# Reading an antibody interface with a barstar domain protein

The target was a barstar (barnase inhibitor) domain-containing protein from Actinomycetes: MTTTYTVDGRRVVDRDSFYAELGRAVNGPGGYFGGNLDALVDCLRGGFGTPEDEPFDFRITHADDVRTALGPKLYAEVVDVFATSGVPLQTA

The starting antibody Fv, with heavy (H:) and light (L:) chains each numbered sequentially, was: VH: EVQLVESGGGLVKPGGSLRLSCAASGFEIEYQAMHWVRQTPEKRLEWVATIRVVRSQTYFPDSVKGRFTISRDNAKNSLYLQMNSLRAEDTAVYYCARDIPGVNIVLGQAMDVWGQGTTVTVSS VL: DIVMTQTPLSLSVTPGQPASISCKSSQRLVNRNGNTYLNWYLQKPGQSPQLLIYYISNRFSGVPDRFSGSGSGTDFTLKISRVEAEDVGVYYCMQVLNNIITFGGGTKVEIK

Predicted complex (target, then binder):
Amino acid sequence: MTTTYTVDGRRVVDRDSFYAELGRAVNGPGGYFGGNLDALVDCLRGGFGTPEDEPFDFRITHADDVRTALGPKLYAEVVDVFATSGVPLQTA
Amino acid sequence: EVQLVESGGGLVKPGGSLRLSCAASGFEIEYQAMHWVRQTPEKRLEWVATIRVVRSQTYFPDSVKGRFTISRDNAKNSLYLQMNSLRAEDTAVYYCARDIPGVNIVLGQAMDVWGQGTTVTVSS
Amino acid sequence: DIVMTQTPLSLSVTPGQPASISCKSSQRLVNRNGNTYLNWYLQKPGQSPQLLIYYISNRFSGVPDRFSGSGSGTDFTLKISRVEAEDVGVYYCMQVLNNIITFGGGTKVEIK
Repeated sequence: MTTTYTVDGRRVVDRDSFYAELGRAVNGPGGYFGGNLDALVDCLRGGFGTPEDEPFDFRITHADDVRTALGPKLYAEVVDVFATSGVPLQTA
Repeated sequence: EVQLVESGGGLVKPGGSLRLSCAASGFEIEYQAMHWVRQTPEKRLEWVATIRVVRSQTYFPDSVKGRFTISRDNAKNSLYLQMNSLRAEDTAVYYCARDIPGVNIVLGQAMDVWGQGTTVTVSS
Repeated sequence: DIVMTQTPLSLSVTPGQPASISCKSSQRLVNRNGNTYLNWYLQKPGQSPQLLIYYISNRFSGVPDRFSGSGSGTDFTLKISRVEAEDVGVYYCMQVLNNIITFGGGTKVEIK
């Protein structure tokens, strides 16, 4: 069974709320899953709430809202971090 | 309509250099990872270079590492492959390709748009 | 280095009949996060390659549902449930592991 972590783009209005929503998706309300790109890379390597021996992926819903909230450059960098970390990311 | 158009191919002697260009339209090359893939006369596909978005990090197979470099010019919306110390085995059709974008699909590293290719022939 | 071996090298299929193409890797294609990036491309005669399947089993936009992908570990399969004339060409698998990309040698599919 593949775990999918869902980021609700409607809850994302800026950079801080994006990382808050990542933390909620993986570790529940108030949870942590990065606060910047370098921290996100570290979190995706494991040990911060994702499964150790099973595949997982992420999904961003309302991705246009997230792109607007982050701006096109940071959004593209986030997507690239998932790709190079070997963690699939679906956007909708 | 997303398009990639390669150019700059030609006949080159062994040891020579050649620079390939790839003009992108319909998307901004700055925000997408990009690849070069070549197809040999035997019809084998060989990956030769990637440039990522984050820090423009580059990756190459051992067969071309140190001889090829990849770069882009965001203002011209263009991707480049600089090929030095060319060898007969570098003879191929060279394609540029876009890494699959993260909209409405499951992201994995895949190449969703390819150009039509430009031919490089390395011979004496 | 990872080697991707495709079988058969060529396949001649009567229209409407199924086809199956195997792609086998020299080592497991599971990255440190437990995910496998295995893709399939079709190159029709005179054309550039086009994406069919990504992440083992996801059909790319516009790809008919007669195409399906499966597999895990070292063994992967592309199936065409009913081959049509437009499916003629060379099929390639592609893997990504640790940002290094390797293609299979190709499988030519013909009608007859």

All structures and outcomes were computed rather than measured, and may be mistaken.

## CDR-H1, CDR-H2 and the target helix

The first trial combined H:Arg52His and H:Val54Lys. The arginine had formed a salt bridge with target Asp80 and touched Thr84, while the valine lay against target Glu77 and Asp80. Predicted binding was greatly reduced. The variant could not be placed reliably, so losing the salt bridge was only a plausible cause, and neither substitution could be blamed alone.

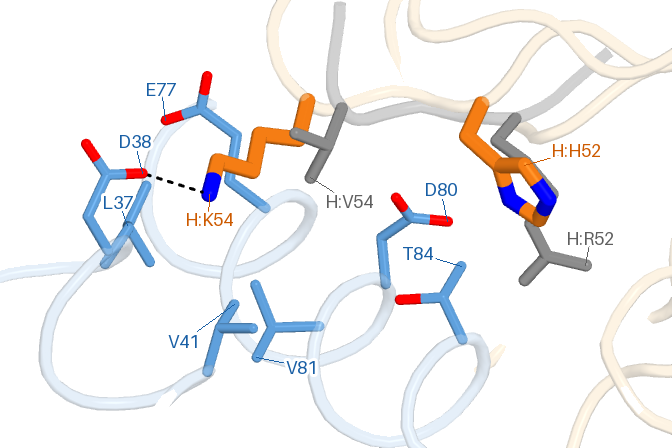
H:Arg52His and H:Val54Lys, with old side chains gray, new ones orange, and target residues including Glu77, Asp80 and Thr84 blue. In every panel, a dashed line is a polar contact in that particular model; the text counts only contacts that most of the models share.

H:Tyr31Trp enlarged a ring that rested on target Pro72, Lys73 and Ala76. It left the modelled affinity severely compromised. No dependable binding geometry emerged, though the larger indole may have fitted poorly against the helix.

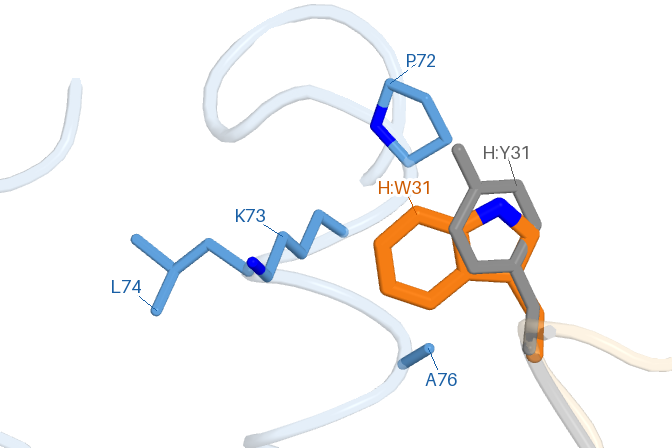
H:Tyr31Trp overlaid on the earlier pose, beside target Pro72, Lys73 and Ala76.

Next came H:Val53Ile, where valine touched target Ala76, Glu77 and Asp80. The computed verdict was a large loss. Again the binder's placement was uncertain; perhaps this site lacked room for even one more carbon.

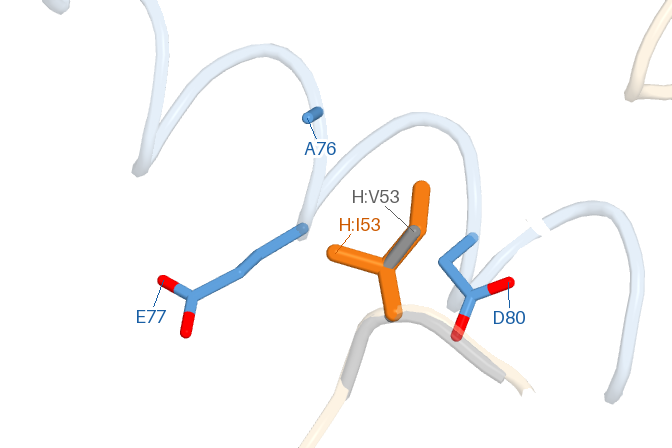
H:Val53Ile overlaid on the earlier pose, beside target Ala76, Glu77 and Asp80.

## CDR-H3 and the target's terminal strand

H:Leu107Gly removed a side chain that lay against target Leu89, at a position where the two backbones also hydrogen-bonded. The substitution was predicted to be roughly neutral. Glycine only grazed target Pro88 and Leu89, suggesting that the leucine had offered little net benefit.

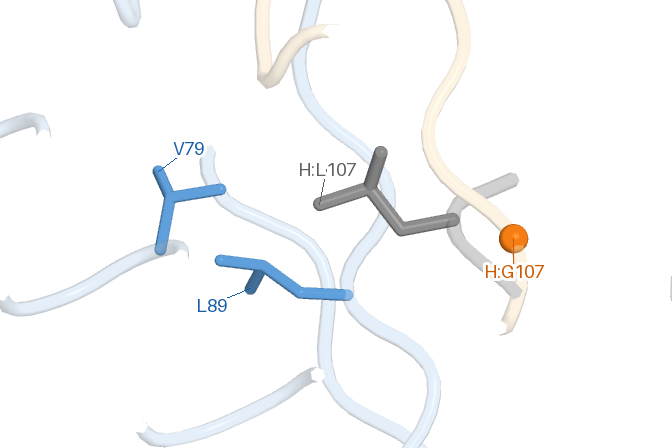
H:Leu107Gly with target Val79 and Leu89.

H:Gly102Lys added a long, charged side chain where glycine had made a backbone hydrogen bond to target Thr91. By the model's reckoning, this variant bound far more weakly than the working design. Lysine reached target Val79, but contacts shifted along the loop: H:Val106 paired with the backbone of target Leu89, while H:Leu107 lost its packing there. The lysine probably disturbed how the loop sat.

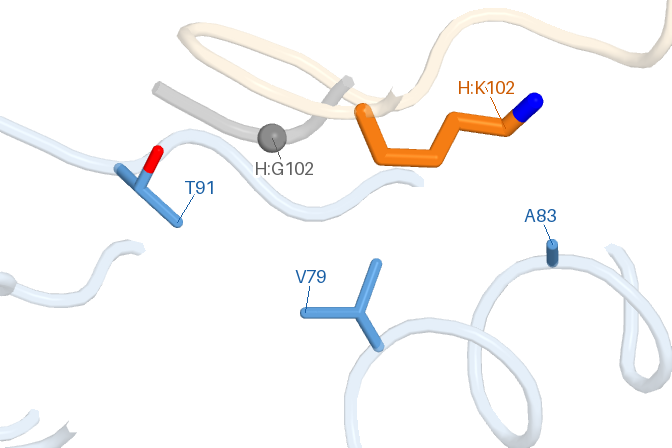
H:Gly102Lys with target Val79, Ala83 and Thr91.

H:Leu107Val shortened the side chain resting on target Leu89. Predicted binding improved, and the variant became the working design. Valine kept the backbone pairing and touched target Val79, Ala83 and Leu89, while L:Asn99 gained contact with target Thr84. Because β-branched residues favor extended backbones, valine may have supported the pairing better than either leucine or glycine.

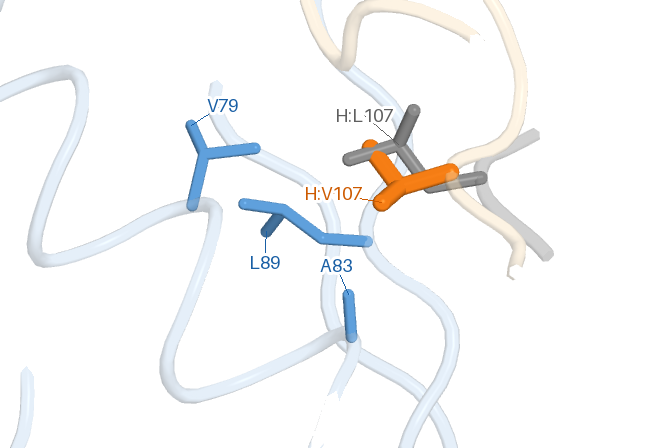
H:Leu107Val with target Val79, Ala83 and Leu89.

## Both chains along target Gly86 to Thr91

L:Tyr37Phe removed the hydroxyl from a residue that touched target Gly86 and hydrogen-bonded to the backbone of Ala83 and Val87. It gave a higher modelled affinity and was carried forward. Phenylalanine lay against target Gly86 and Pro88, although H:Gln109 and L:Asn33 lost hydrogen bonds to the target. The hydroxyl's bonds may not have repaid the cost of taking it out of water.

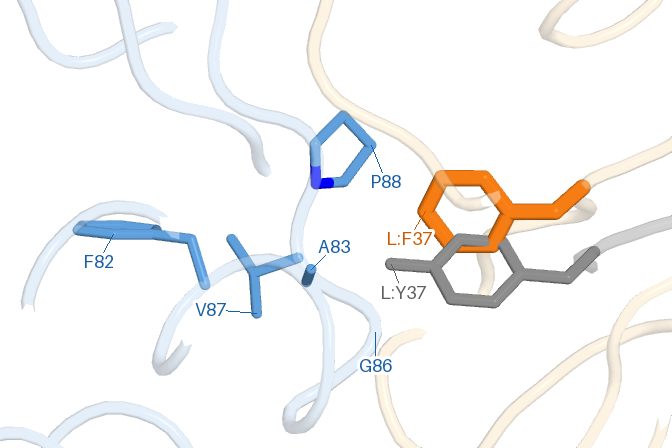
L:Tyr37Phe with target Ala83, Gly86, Val87 and Pro88.

H:Ile105Leu altered a residue whose backbone paired with that of target Thr91. The computed verdict was about neutral, and isoleucine stayed. Leucine merely brushed target Leu89 and Gln90, while H:Gln109 regained its bond to target Ala83. Side-chain branching seemed to matter little here.

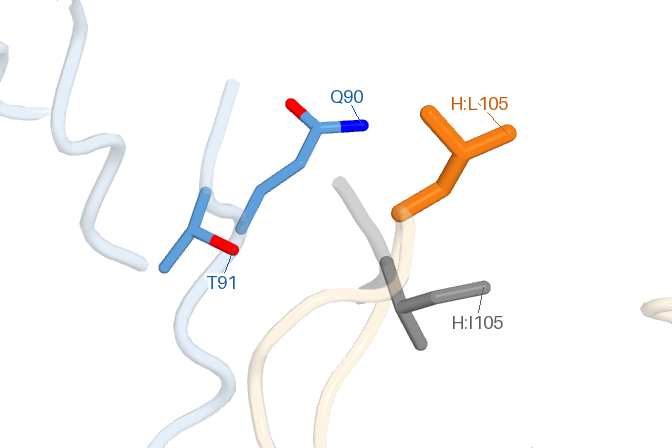
H:Ile105Leu with target Gln90 and Thr91.

H:Val106Glu put an acid where valine had touched target Gln90. For predicted binding, it was strongly detrimental. The glutamate sat near target Asp57, and L:Phe37 lost contact with target Pro88. Repulsion between the carboxylates was the likely cause.

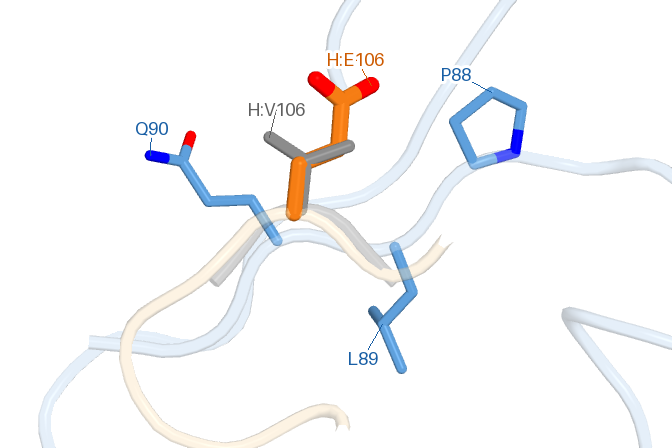
H:Val106Glu with target Pro88, Leu89 and Gln90.

L:Phe37Trp enlarged the ring lying on target Gly86 and Pro88. The model rated this variant about as good a binder as the working design, which kept phenylalanine. Tryptophan made no consistent target contact, so the contacts did not readily explain its tolerance, although H:Val107 gained packing against target Ala83.

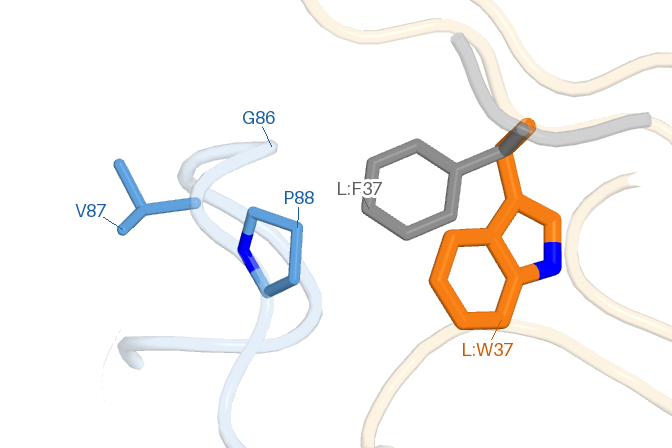
L:Phe37Trp with target Gly86, Val87 and Pro88.

H:Gly102Pro and H:Val106Leu came together. Glycine had made backbone hydrogen bonds to target Tyr75 and Thr91, and valine had touched target Gln90. Predicted binding improved greatly, and both entered the working design. Proline nestled against target Val79 and Leu89 and paired with the Thr91 backbone, while leucine spanned target Asp57, Pro88, Leu89 and Gln90. A stiffer loop and broader packing could both have helped, but the trial did not separate the substitutions.

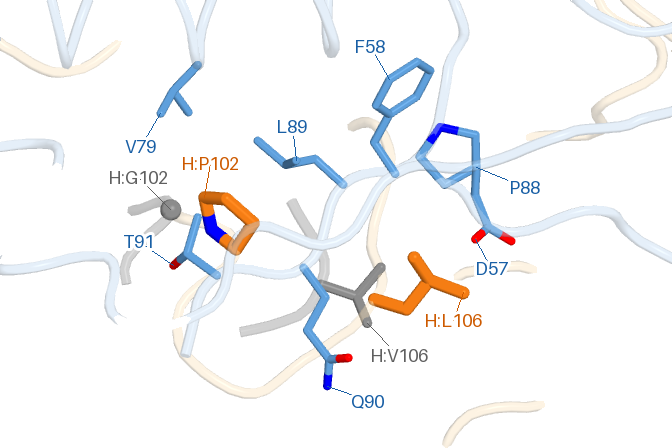
H:Gly102Pro and H:Val106Leu with target Asp57, Val79 and Pro88 through Thr91.

The next trial paired H:Pro102Ala with H:Gln109Asn. Proline had packed against target Val79 and Leu89, and glutamine had touched target Ala83 and bonded to its backbone. Together they left the expected affinity much lower. Alanine and asparagine kept hydrogen bonds to target Thr91 and Ala83, respectively, but neither kept the packing. Lost surface contact or a looser loop might have been responsible, with each substitution's share unknown.

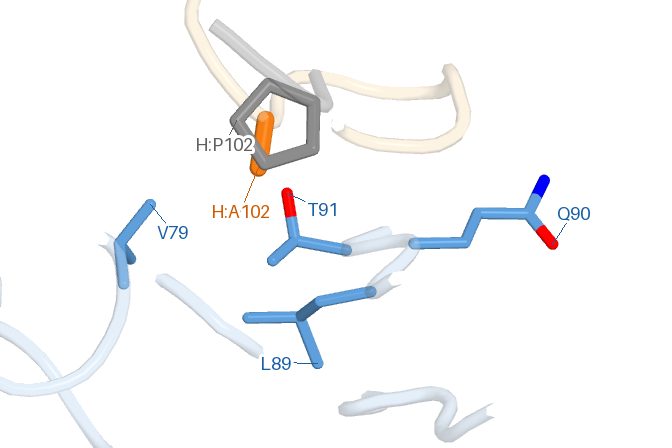
H:Pro102Ala with target Val79, Leu89 and Thr91.

H:Leu106Ile was combined with L:Asn99Asp. Leucine had covered target Asp57 and Pro88 through Gln90, while asparagine touched target Thr84 and bonded to its backbone. The computed verdict was a heavy loss. Isoleucine reached only target Pro88, aspartate scarcely met Thr84, and several CDR-L1 contacts disappeared. Either the altered branching or the exchange of a hydrogen-bond donor for a charge could have been costly.

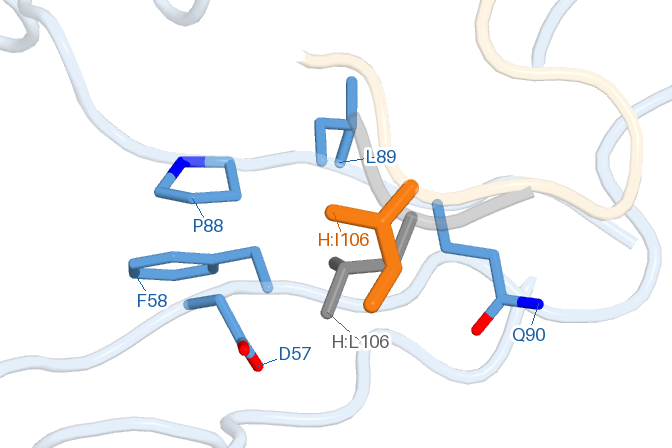
H:Leu106Ile with target Asp57, Pro88, Leu89 and Gln90.

## CDR-L1 around target Pro88

L:Asn35Tyr replaced a residue that touched target Pro88 and bonded to the backbone of Phe56 and Gly86. It was essentially neutral for predicted binding and was not kept. Tyrosine added packing against target Pro55 and Phe56 and a hydrogen bond to Asp57, but gave up the Gly86 bond. The gains and losses may have cancelled.

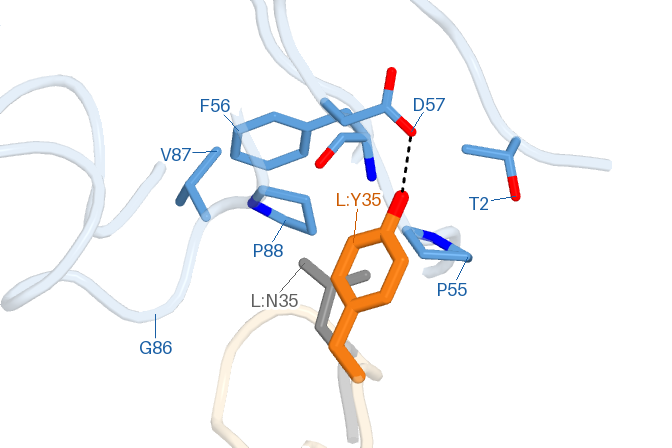
L:Asn35Tyr with target Pro55, Phe56, Asp57, Gly86 and Pro88.

L:Phe37Pro removed the aromatic ring that by then covered target Gly86, Val87 and Pro88. By the model's reckoning, the variant was a far weaker binder than the working design. Proline made no lasting target contact, and L:Asn31 and L:Asn99 also lost interactions. Since tryptophan had lost contact without penalty, proline probably did further harm by distorting the backbone or leaving neighboring loops unsupported.

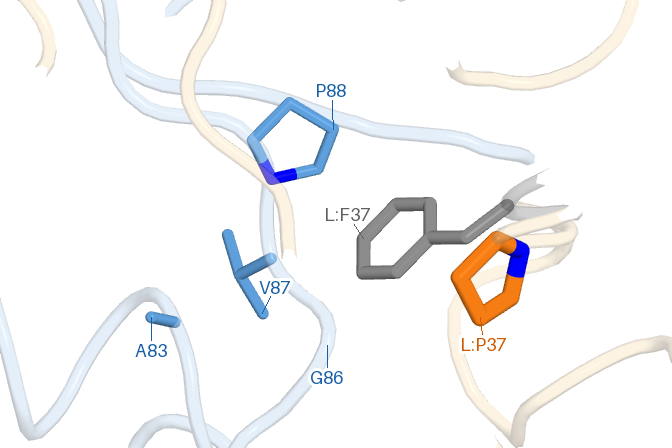
L:Phe37Pro with target Gly86, Val87 and Pro88.

## The whole interface

The best design carried H:Gly102Pro, H:Val106Leu, H:Leu107Val and L:Tyr37Phe, and was predicted to bind far better than the start. Its sequence was: VH: EVQLVESGGGLVKPGGSLRLSCAASGFEIEYQAMHWVRQTPEKRLEWVATIRVVRSQTYFPDSVKGRFTISRDNAKNSLYLQMNSLRAEDTAVYYCARDIPPVNILVGQAMDVWGQGTTVTVSS VL: DIVMTQTPLSLSVTPGQPASISCKSSQRLVNRNGNTFLNWYLQKPGQSPQLLIYYISNRFSGVPDRFSGSGSGTDFTLKISRVEAEDVGVYYCMQVLNNIITFGGGTKVEIK

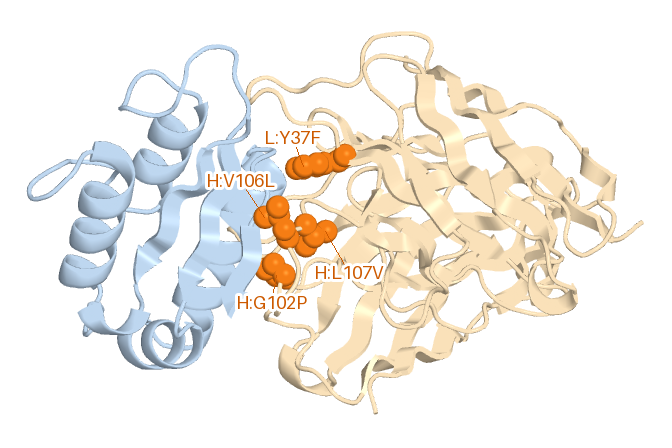
The final complex, with the target pale blue, the binder pale orange and side chains differing from the start as orange spheres.

Against the target helix, the predictions favored keeping H:Tyr31, the compact H:Val53 and H:Val54, and H:Arg52 opposite target Asp80. Along the target strand from Leu89 to Thr91, they favored backbone pairing supported by nonpolar side chains: valine at H:107, and proline at H:102 together with leucine at H:106. Around target Ala83 to Pro88, they favored an aromatic ring without a hydroxyl at L:37. H:Gln109 and L:Asn99 supplied amides that bonded to the target backbone there, though neither was tested alone.

The predictions argued against extra bulk at H:31 or H:53, lysine at H:102, an acid at H:106 near target Asp57, and proline at L:37. Overall, they favored side chains shaped to their sites, and added contacts alone did not guarantee a gain.